The target is a DUF982 domain-containing protein from Rhodobacterales: MTSEPLSPTPLTLELADPKRLIFESFRIEGITPEECRSIFVDWALSLPEGVDAADAARLLLETHAPKAQAAGEAGHPMVKVLVEGATAARTTPRRKGGRAGRFAEME

The starting binder is an antibody Fv with heavy (HC) and light (LC) variable domains: VH: QVQLVQSGAEVKKPGASVKVSCKASGYTFTTANIHWVRQAPGQGLEWMGRIILRLNKPKYAPRLQDRVTMTRDTSTSTVYMELSSLRSEDTAVYYCARQLYGEGLDYWGQGTTVTVSS VL: DVVMTQSPLSLPVTLGQPASISCKSSQSLLDSNGSNLLHWFQQRPGQSPRRLIYKVSNRASGVPDRFSGSGSGTDFTLKISRVEAEDVGVYYCMQSVQAPYTFGQGTRLEIK

Predicted complex (target, then binder):
């Protein structure tokens, strides 16, 4: 029995995109790569403690990239941003999930 | 608590412009979008457009896109809607409303009456 | 544009009796996540609209449980199990699947 479970709850779309920022970005006509990166930063800061950003980006990529391709938008700029996020090194230790502590002060 | 407080009533002549403000409080201003919806006397609701506050990126209803401008001022947590070349059929109550996360328009301002008469 | 059609447009109801309002869309309101983006608003006389129900069946905070919503795809219903005096007003459905967001014509509920 491990003393530090990685995630007792399976990663869900509700946990991976709690404010639907990534979902809504696919509904913005004419969105640019820079705008997608801005949303991605806000999204990463919105993640609950214990949710790894790369894992969440991977789930969102798996969810949205096929839909974008089926809609004729395989080159949607958020797909590329999600790919970059999904391949990033893990940087969010469970004890140091600094998103929550510093994000609250930014408000 | 979330509040959207709008500027006061306006009386305008045809051909003029009006600029209505919507000041948001009780949440982090840029985390939601602001929509504008108007209601002519005795009529239903008409969506005018929205602004994605985080991006400062508006989208307007096609019927109005030549005459409407939506802007933000993050330092005062205020959104503005300006409608130009006013006509008598623009007489309406103008509402701002918050869009949170695709869940419809969850909070509405009190409305701003704009009357266009000669 | 997505056309939203409500019926009836005028709905006189006896206090304590049920009421039902239909909303039909010209195309499916189902988004890519499997949610129907159909919302209901109440506008009491002289007031701003307020959100009653979002995404078909989720009651907004503070909305009494006598209000319920149902439906999918293109056909949706708002029900009030027992109409109260404070329920007088106009009810609107709205879609948020695609811009321009569009409303139904409104259903005026009144006590007969």
């Amino acid at each position: 029995m491990t003393s530090e479970p990685l995630s007792p709850t399976p990663l869900t779309l509700e946990l991976a995109d709690p404010k639907r920022l990534i979902f809504e970005s696919f509904r913005i006509e004419g969105i640019t790569p820079e705008e997608c990166r801005s949303i991605f930063v806000d999204w990463a800061l919105s993640l609950p403690e214990g949710v790894d950003a790369a894992d969440a980006a991977r789930l969102l990529l798996e969810t949205h990239a096929p839909k974008a391709q089926a809609a004729g938008e395989a080159g949607h700029p958020m797909v590329k941003v999600l790919v970059e996020g999904a391949t990033a090194a893990r940087t969010t230790p469970r004890r140091k999930g600094g998103r929550a502590g510093r994000f609250a002060e930014m408000e | 608590q979330v509040q959207l407080v709008q500027s006061g009533a306006e009386v305008k002549k045809p051909g003029a412009s009006v600029k209505v403000s919507c000041k948001a409080s009780g949440y982090t201003f840029t985390t939601a979008n602001i929509h504008w919806v108007r209601q002519a006397p005795g009529q239903g609701l008409e969506w005018m457009g929205r602004i994605i506050l985080r991006l400062n990126k508006p989208k307007y209803a096609p019927r109005l896109q030549d005459r409407v401008t939506m802007t933000r001022d993050t330092s005062t947590s205020t959104v503005y809607m300006e409608l130009s070349s006013l006509r008598s059929e623009d007489t309406a109550v103008y509402y701002c409303a918050r869009q949170l996360y695709g869940e419809g328009l969850d909070y509405w301002g009190q409305g701003t009456t704009v009357t266009v008469s000669s | 544009d997505v056309v939203m059609t409500q019926s009836p447009l005028s709905l006189p109801v006896t206090l304590g009796q049920p009421a039902s309002i239909s909303c039909k869309s010209s195309q499916s309101l189902l988004d890519s996540n499997g949610s129907n983006l159909l919302h209901w608003f109440q506008q009491r006389p002289g007031q701003s609209p307020r959100r009653l129900i979002y995404k078909v069946s989720n009651r907004a905070s503070g909305v009494p449980d006598r209000f319920s919503g149902s439906g999918s795809g293109t056909d949706f219903t708002l029900k009030i199990s027992r109409v109260e005096a404070e329920d007088v007003g106009v009810y609107y459905c709205m879609q948020s699947v695609q811009a321009p967001y569009t409303f139904g014509q409104g259903t005026r509920l009144e006590i007969k």

The site is a partly helical surface of mixed charge. Target Lys19, Arg20 and Arg27 are basic, Glu24, Glu29, Glu35 and Asp42 are acidic, and Phe23, Ile28 and Ile39 offer nonpolar surface. Binder residues always carry HC or LC here, and numbering is sequential along each chain. All structures and outcomes are computed rather than measured, so real binding may differ. Each variant is built on and compared with the best design so far, called the reference.

The first variant is HC p.Leu55Lys / LC p.Ser96Glu. HC Leu55 rests against target Glu35 and Ile39, and LC Ser96 makes a backbone hydrogen bond to Arg27. Swap in this pair and the predicted result is a weaker binder. No reliable pose emerges, so contacts cannot explain the loss or assign it to either mutation.

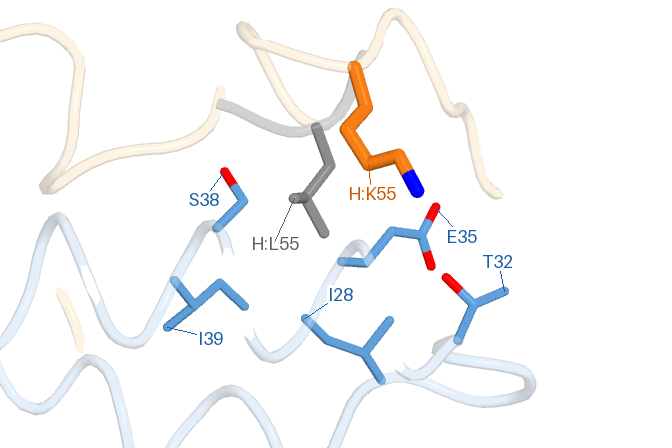
HC p.Leu55Lys is laid onto the reference pose near target Glu35 and Ile39, with the old side chain gray, the new one orange and target residues blue. In every panel, a dashed line is a polar contact in that particular model; the text goes by what most predictions agree on, which may be fewer bonds.

HC p.Leu55Tyr / HC p.Tyr101Trp changes the same leucine along with a CDR-H3 tyrosine that lies against target Lys19 and Arg20, its backbone hydrogen bonded to the latter. This variant is expected to bind less strongly. Its placement on the target is uncertain. Both side chains grow, so crowding is possible, but the pair alone cannot say where.

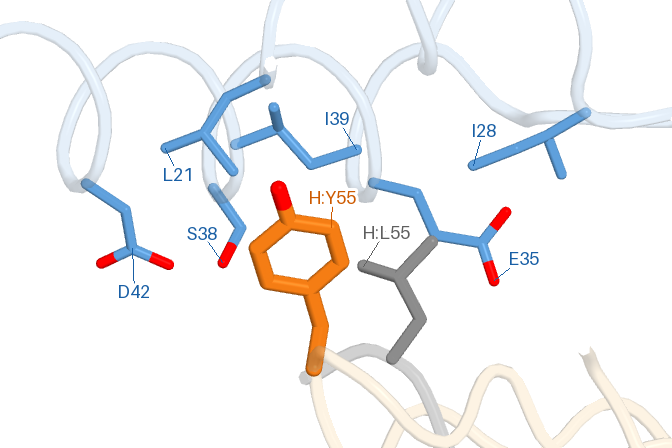
HC p.Leu55Tyr is shown with target Glu35, Ile39 and Asp42.

HC p.Tyr101Pro replaces just that tyrosine beside target Lys19 and Arg20. In this variant, the modelled bond with the target is stronger, and it becomes the reference. The proline sits against Arg20 and Glu24, and neighboring HC Gly102 gains a backbone hydrogen bond to Glu24. A compact ring that restricts the backbone may hold the loop in a shape that suits this surface better.

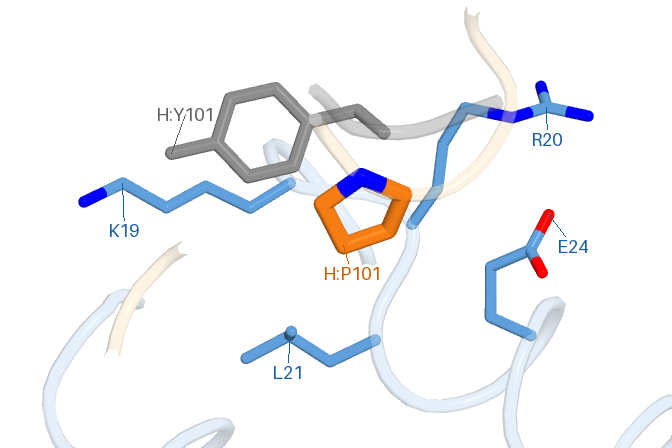
HC p.Tyr101Pro is shown with target Lys19, Arg20 and Glu24.

Next is HC p.Lys57Phe / LC p.Asp31Glu. HC Lys57 lies along target Ile28 and forms a salt bridge with Glu35, while LC Asp31 now only grazes Phe23 and Arg27. With both mutations in place, the target is predicted to be engaged far worse than by the reference. There is no dependable pose. Phenylalanine cannot keep the salt bridge, although either mutation could contribute.

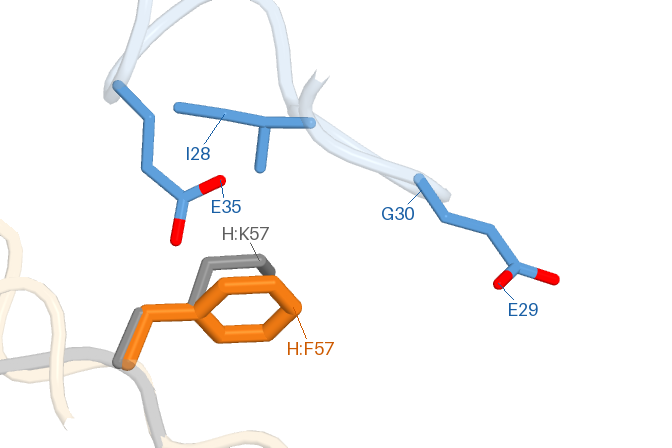
HC p.Lys57Phe is laid onto the reference pose near target Ile28 and Glu35.

LC p.Ser96Arg alters the CDR-L3 serine whose backbone bonds to target Arg27. Swap it in and computed binding ends up far weaker, with no clear bound arrangement. A backbone contact does not make the side chain free to vary: a long, charged residue may not fit here, and arginine could also repel Arg27.

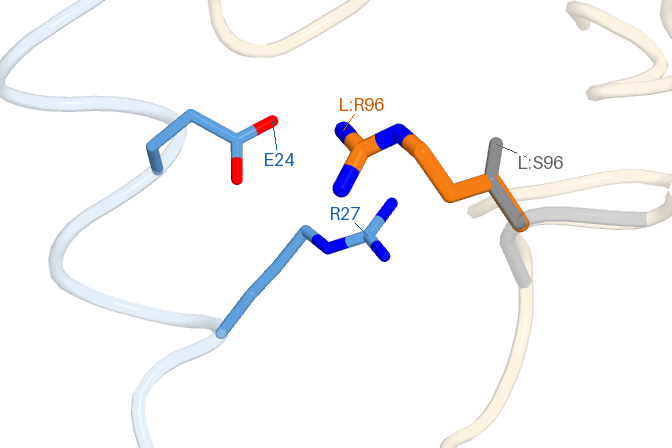
LC p.Ser96Arg is laid onto the reference pose near target Glu24 and Arg27.

HC p.Leu55Asn puts a polar amide where leucine meets target Glu35 and Ile39. This variant is predicted to bind much less strongly. The pose is unresolved, but since the two side chains are roughly alike in size, the likely cost is the loss of nonpolar surface against Ile39.

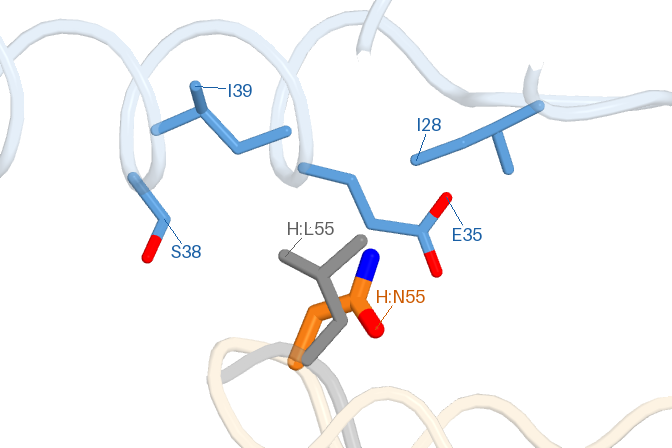
HC p.Leu55Asn is laid onto the reference pose near target Glu35 and Ile39.

HC p.Gly102Lys adds a side chain to the glycine whose backbone bonds to target Glu24. Here the modelled association is far weaker than in the reference. No trustworthy contacts can be read. The loop may need glycine's small size or its freedom to adopt unusual backbone angles.

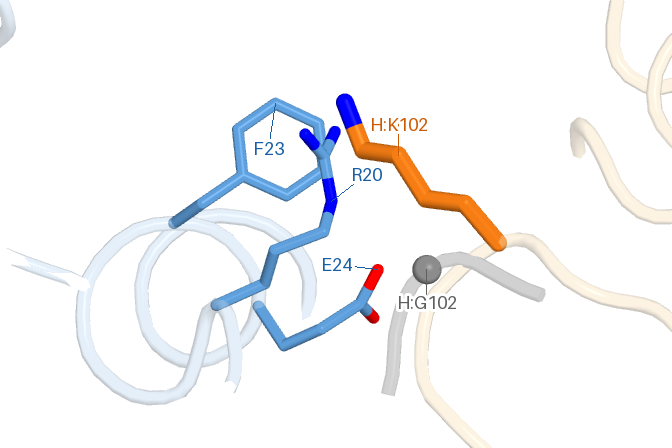
HC p.Gly102Lys is laid onto the reference pose near target Arg20, Phe23 and Glu24.

HC p.Lys57Asn changes only the lysine that contacts target Ile28 and Glu35. With it in place, predicted engagement is far worse, and the binder has no well-defined position. Asparagine is short and neutral, so it presumably supplies neither the carbon chain along Ile28 nor the charge for Glu35. The phenylalanine tried earlier lacks that charge too.

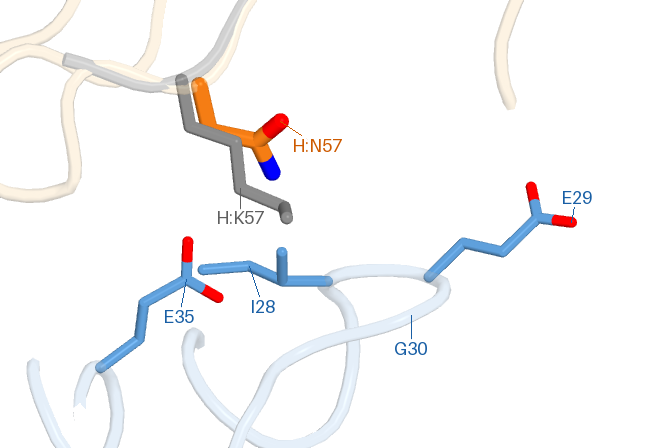
HC p.Lys57Asn is laid onto the reference pose near target Ile28 and Glu35.

HC p.Thr31Asp replaces a CDR-H1 threonine that only brushes target Lys19. Swap it in and the Fv is predicted to be a far stronger binder, making it the new reference. The aspartate settles against Lys19 and forms a salt bridge, which probably drives the gain. Target Glu24 also changes partners, hydrogen bonding to HC Asn33 instead of HC Gly102.

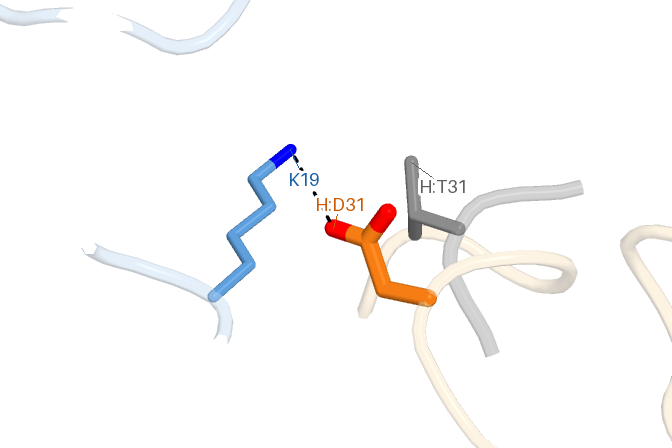
HC p.Thr31Asp is shown with target Lys19.

HC p.Gln99Glu / LC p.Asn33Glu introduces two acids. HC Gln99 has no consistent target contact, while LC Asn33, in CDR-L1, touches Phe23 and hydrogen bonds to Lys67. The variant is expected to bind more strongly, and both mutations carry forward. LC Glu33 forms a salt bridge with Arg20 and fits against Leu13, Phe23 and His64. Nearby, LC Ser32 gains a hydrogen bond to His64 and the LC Leu30 backbone gains one to Lys67, while HC Pro101 shifts its packing from Arg20 to Phe23. These gains seem to outweigh placing LC Glu33 near Asp17 and HC Glu99 near Glu24, both like charges. Neither mutation is tested alone, so the credit stays with the pair.

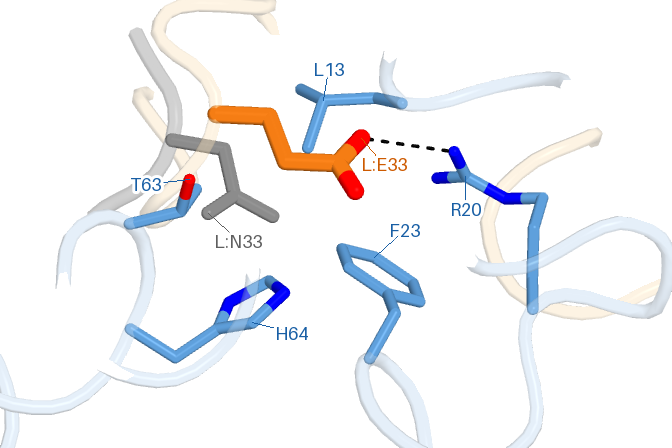
LC p.Asn33Glu is shown with target Leu13, Arg20, Phe23 and His64, the old binder laid onto the new pose.

HC p.Leu55Tyr now comes alone, replacing the leucine against target Glu35 and Ile39. In this variant, the computed bond is about as strong as in the reference, which is retained. Tyrosine keeps the Ile39 contact and hydrogen bonds to Asp42, while HC Arg54 loses its salt bridge to that residue. Among other shifts, HC Arg50 bonds to the Arg27 backbone. Gains and losses appear to cancel, with the ring supplying nonpolar surface that asparagine lacks. This casts suspicion on the tryptophan in the earlier pair, though the background has changed.

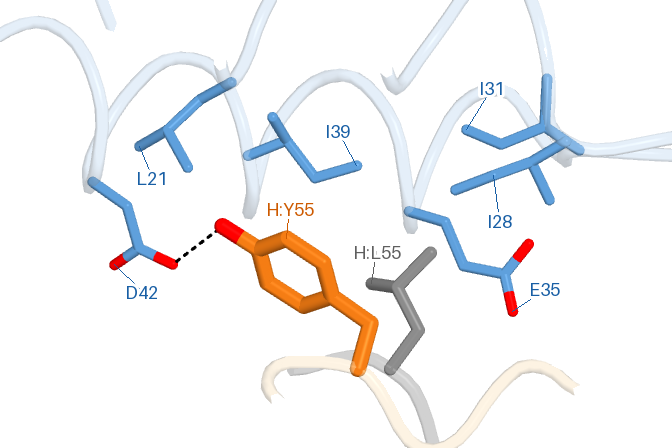
HC p.Leu55Tyr is shown with target Leu21, Glu35, Ile39 and Asp42.

LC p.Ser32Asp changes a serine that hydrogen bonds to target His64 and touches Lys67. With it in place, the target is predicted to be engaged about equally well, so the reference stands. Aspartate keeps those contacts, while LC Tyr101 loses a hydrogen bond to Arg27. No salt bridge to Lys67 appears, which may be why the charge adds nothing.

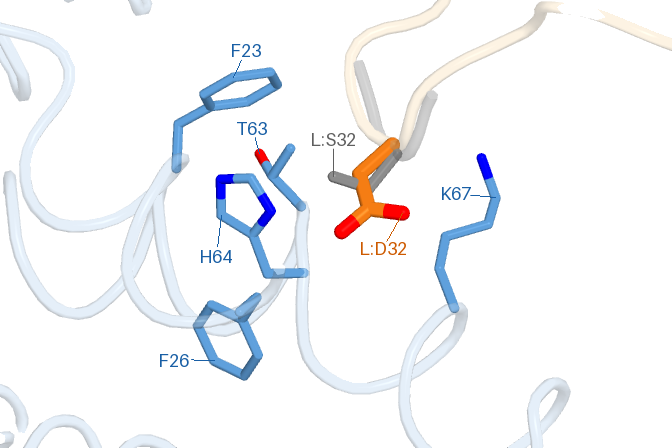
LC p.Ser32Asp is shown with target His64 and Lys67.

LC p.Ser32Met puts a longer, nonpolar side chain at the same spot beside target His64 and Lys67. Swap it in and the modelled binder ends up weaker. Methionine touches only Lys67, and the LC Leu30 backbone bond to Lys67 disappears. Serine and aspartate can both hydrogen bond to His64, so this position seems to prefer a small polar group.

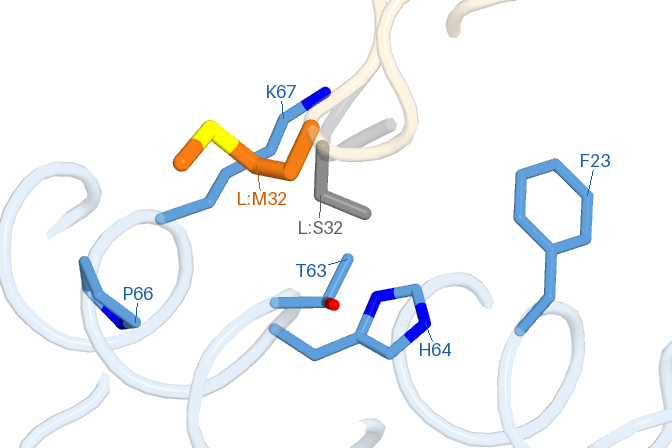
LC p.Ser32Met is shown with target His64, Pro66 and Lys67.

LC p.Glu33Tyr replaces the glutamate that pairs with target Arg20 and contacts Leu13, Phe23 and His64. This variant is expected to bind about as strongly, and it is not carried forward. Tyrosine extends the packing to Asp17, Arg20 and Thr63 and hydrogen bonds to Asp17 and His64, while LC Ser35 bonds to Arg20. However, the salt bridge goes, as do the HC Pro101 backbone bond to Arg20 and its Phe23 contact. The broader footprint seems only to repay those losses.

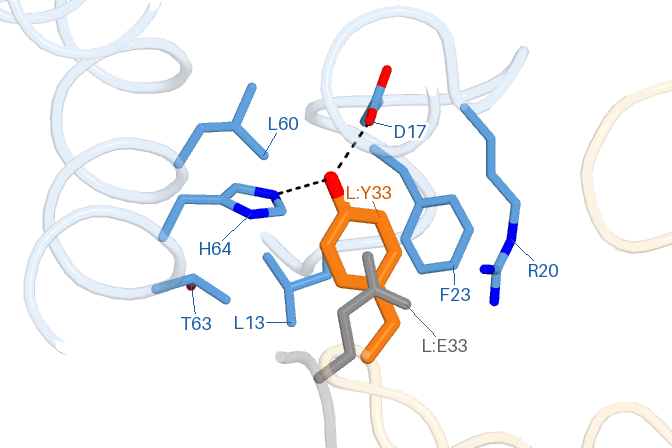
LC p.Glu33Tyr is shown with target Asp17, Arg20, Phe23 and His64.

In HC p.Asn33Tyr / HC p.Glu103Met, the outgoing asparagine hydrogen bonds to target Glu24 and the outgoing glutamate hardly reaches Arg20. The predicted bond with the target is weaker than in the reference. Yet tyrosine keeps the hydrogen bond and adds packing against Glu24, methionine remains at the fringe of Arg20, and HC Glu99 is no longer close to Glu24. The contacts do not explain this result.

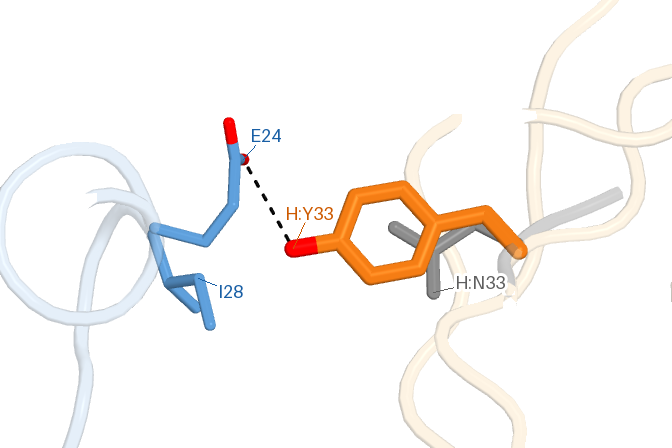
HC p.Asn33Tyr is shown with target Glu24 and Ile28.

HC p.Leu55His / HC p.Gly102Glu changes the leucine against target Glu35 and Ile39 and a glycine that now just skims Arg20 and Phe23. With these in place, computed engagement is far worse. Histidine contacts Ile28 and Ile39, the new glutamate pairs with Arg20 and touches Phe23, and HC Glu99 pairs with Arg27. Against that, HC Arg54 loses its Asp42 salt bridge, HC Arg50 approaches the like-charged Arg27, and HC Asp31 and HC Lys57 each lose some packing. The new salt bridges may come at the expense of the wider fit, but neither mutation can be singled out.

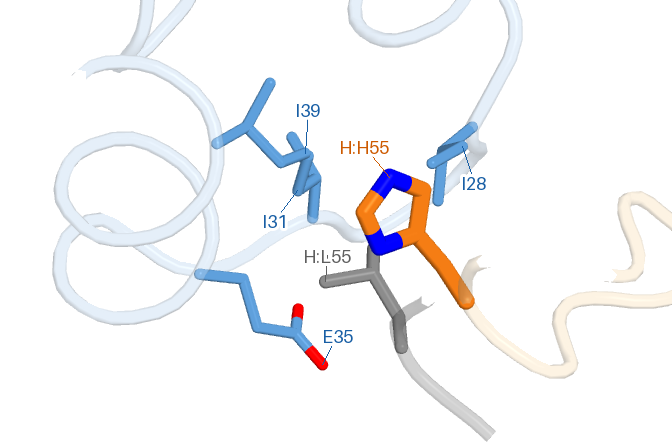
HC p.Leu55His is shown with target Ile28, Glu35 and Ile39.

HC p.Lys59Ile removes a CDR-H2 lysine that forms a salt bridge with target Glu29. Swap it in and the Fv is predicted to bind much like the reference, which stays unchanged. Isoleucine rests against Glu29, HC Glu99 pairs with Arg27, HC Arg50 bonds to the Arg27 backbone, and HC Pro101 regains packing against Arg20. Either these compensate or the original salt bridge contributes little.

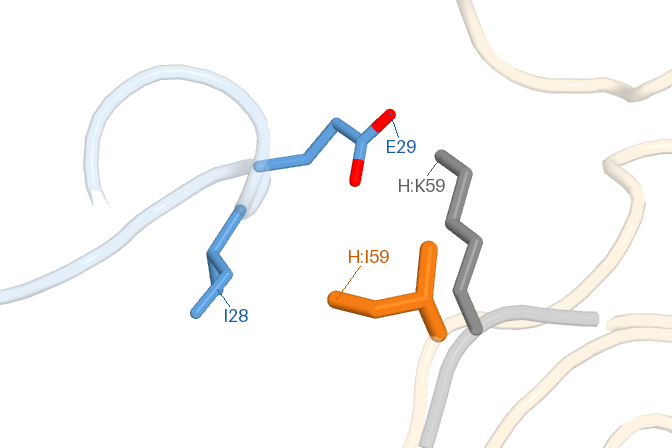
HC p.Lys59Ile is shown with target Ile28 and Glu29.

The best design overall is HC p.Thr31Asp / HC p.Gln99Glu / HC p.Tyr101Pro / LC p.Asn33Glu. It has a confidently modelled interface and is predicted to bind far better than the start.

Its sequence is: VH: QVQLVQSGAEVKKPGASVKVSCKASGYTFTDANIHWVRQAPGQGLEWMGRIILRLNKPKYAPRLQDRVTMTRDTSTSTVYMELSSLRSEDTAVYYCARELPGEGLDYWGQGTTVTVSS VL: DVVMTQSPLSLPVTLGQPASISCKSSQSLLDSEGSNLLHWFQQRPGQSPRRLIYKVSNRASGVPDRFSGSGSGTDFTLKISRVEAEDVGVYYCMQSVQAPYTFGQGTRLEIK

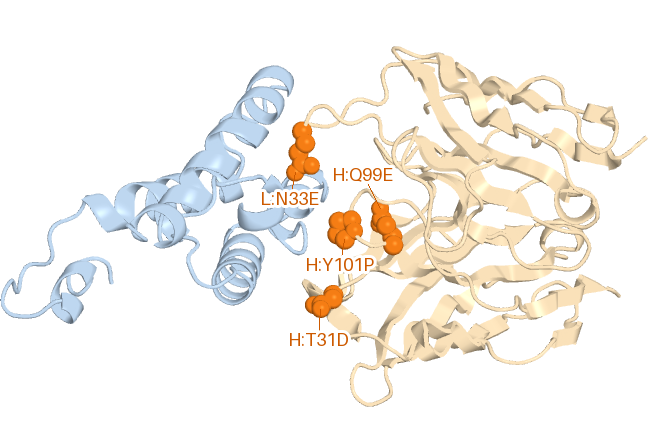
The whole final complex is shown with the target pale blue, the binder pale orange and side chains that differ from the start as orange spheres.

For this target, the predictions favor an acid at HC 31 facing Lys19, and a compact CDR-H3 with proline at HC 101 and glycine at HC 102. In CDR-H2, they favor a long positive side chain at HC 57 for Ile28 and Glu35, and substantial nonpolar surface at HC 55, leucine or tyrosine, against Ile39. HC Arg54 pairing with Asp42 and HC Asn33 bonding to Glu24 support this arrangement, while the charge at HC 59 appears dispensable.

On the light chain, they favor a small hydrogen-bonding residue at LC 32 for His64, serine at LC 96 beside Arg27, and glutamate or tyrosine at LC 33 against Arg20 and Phe23, both assessed only alongside HC Glu99. They argue against long charged side chains at LC 96 or HC 102, a small polar residue at HC 55, a neutral one at HC 57, and methionine at LC 32. An extra salt bridge or a larger footprint is best judged by what it displaces elsewhere in the modelled interface.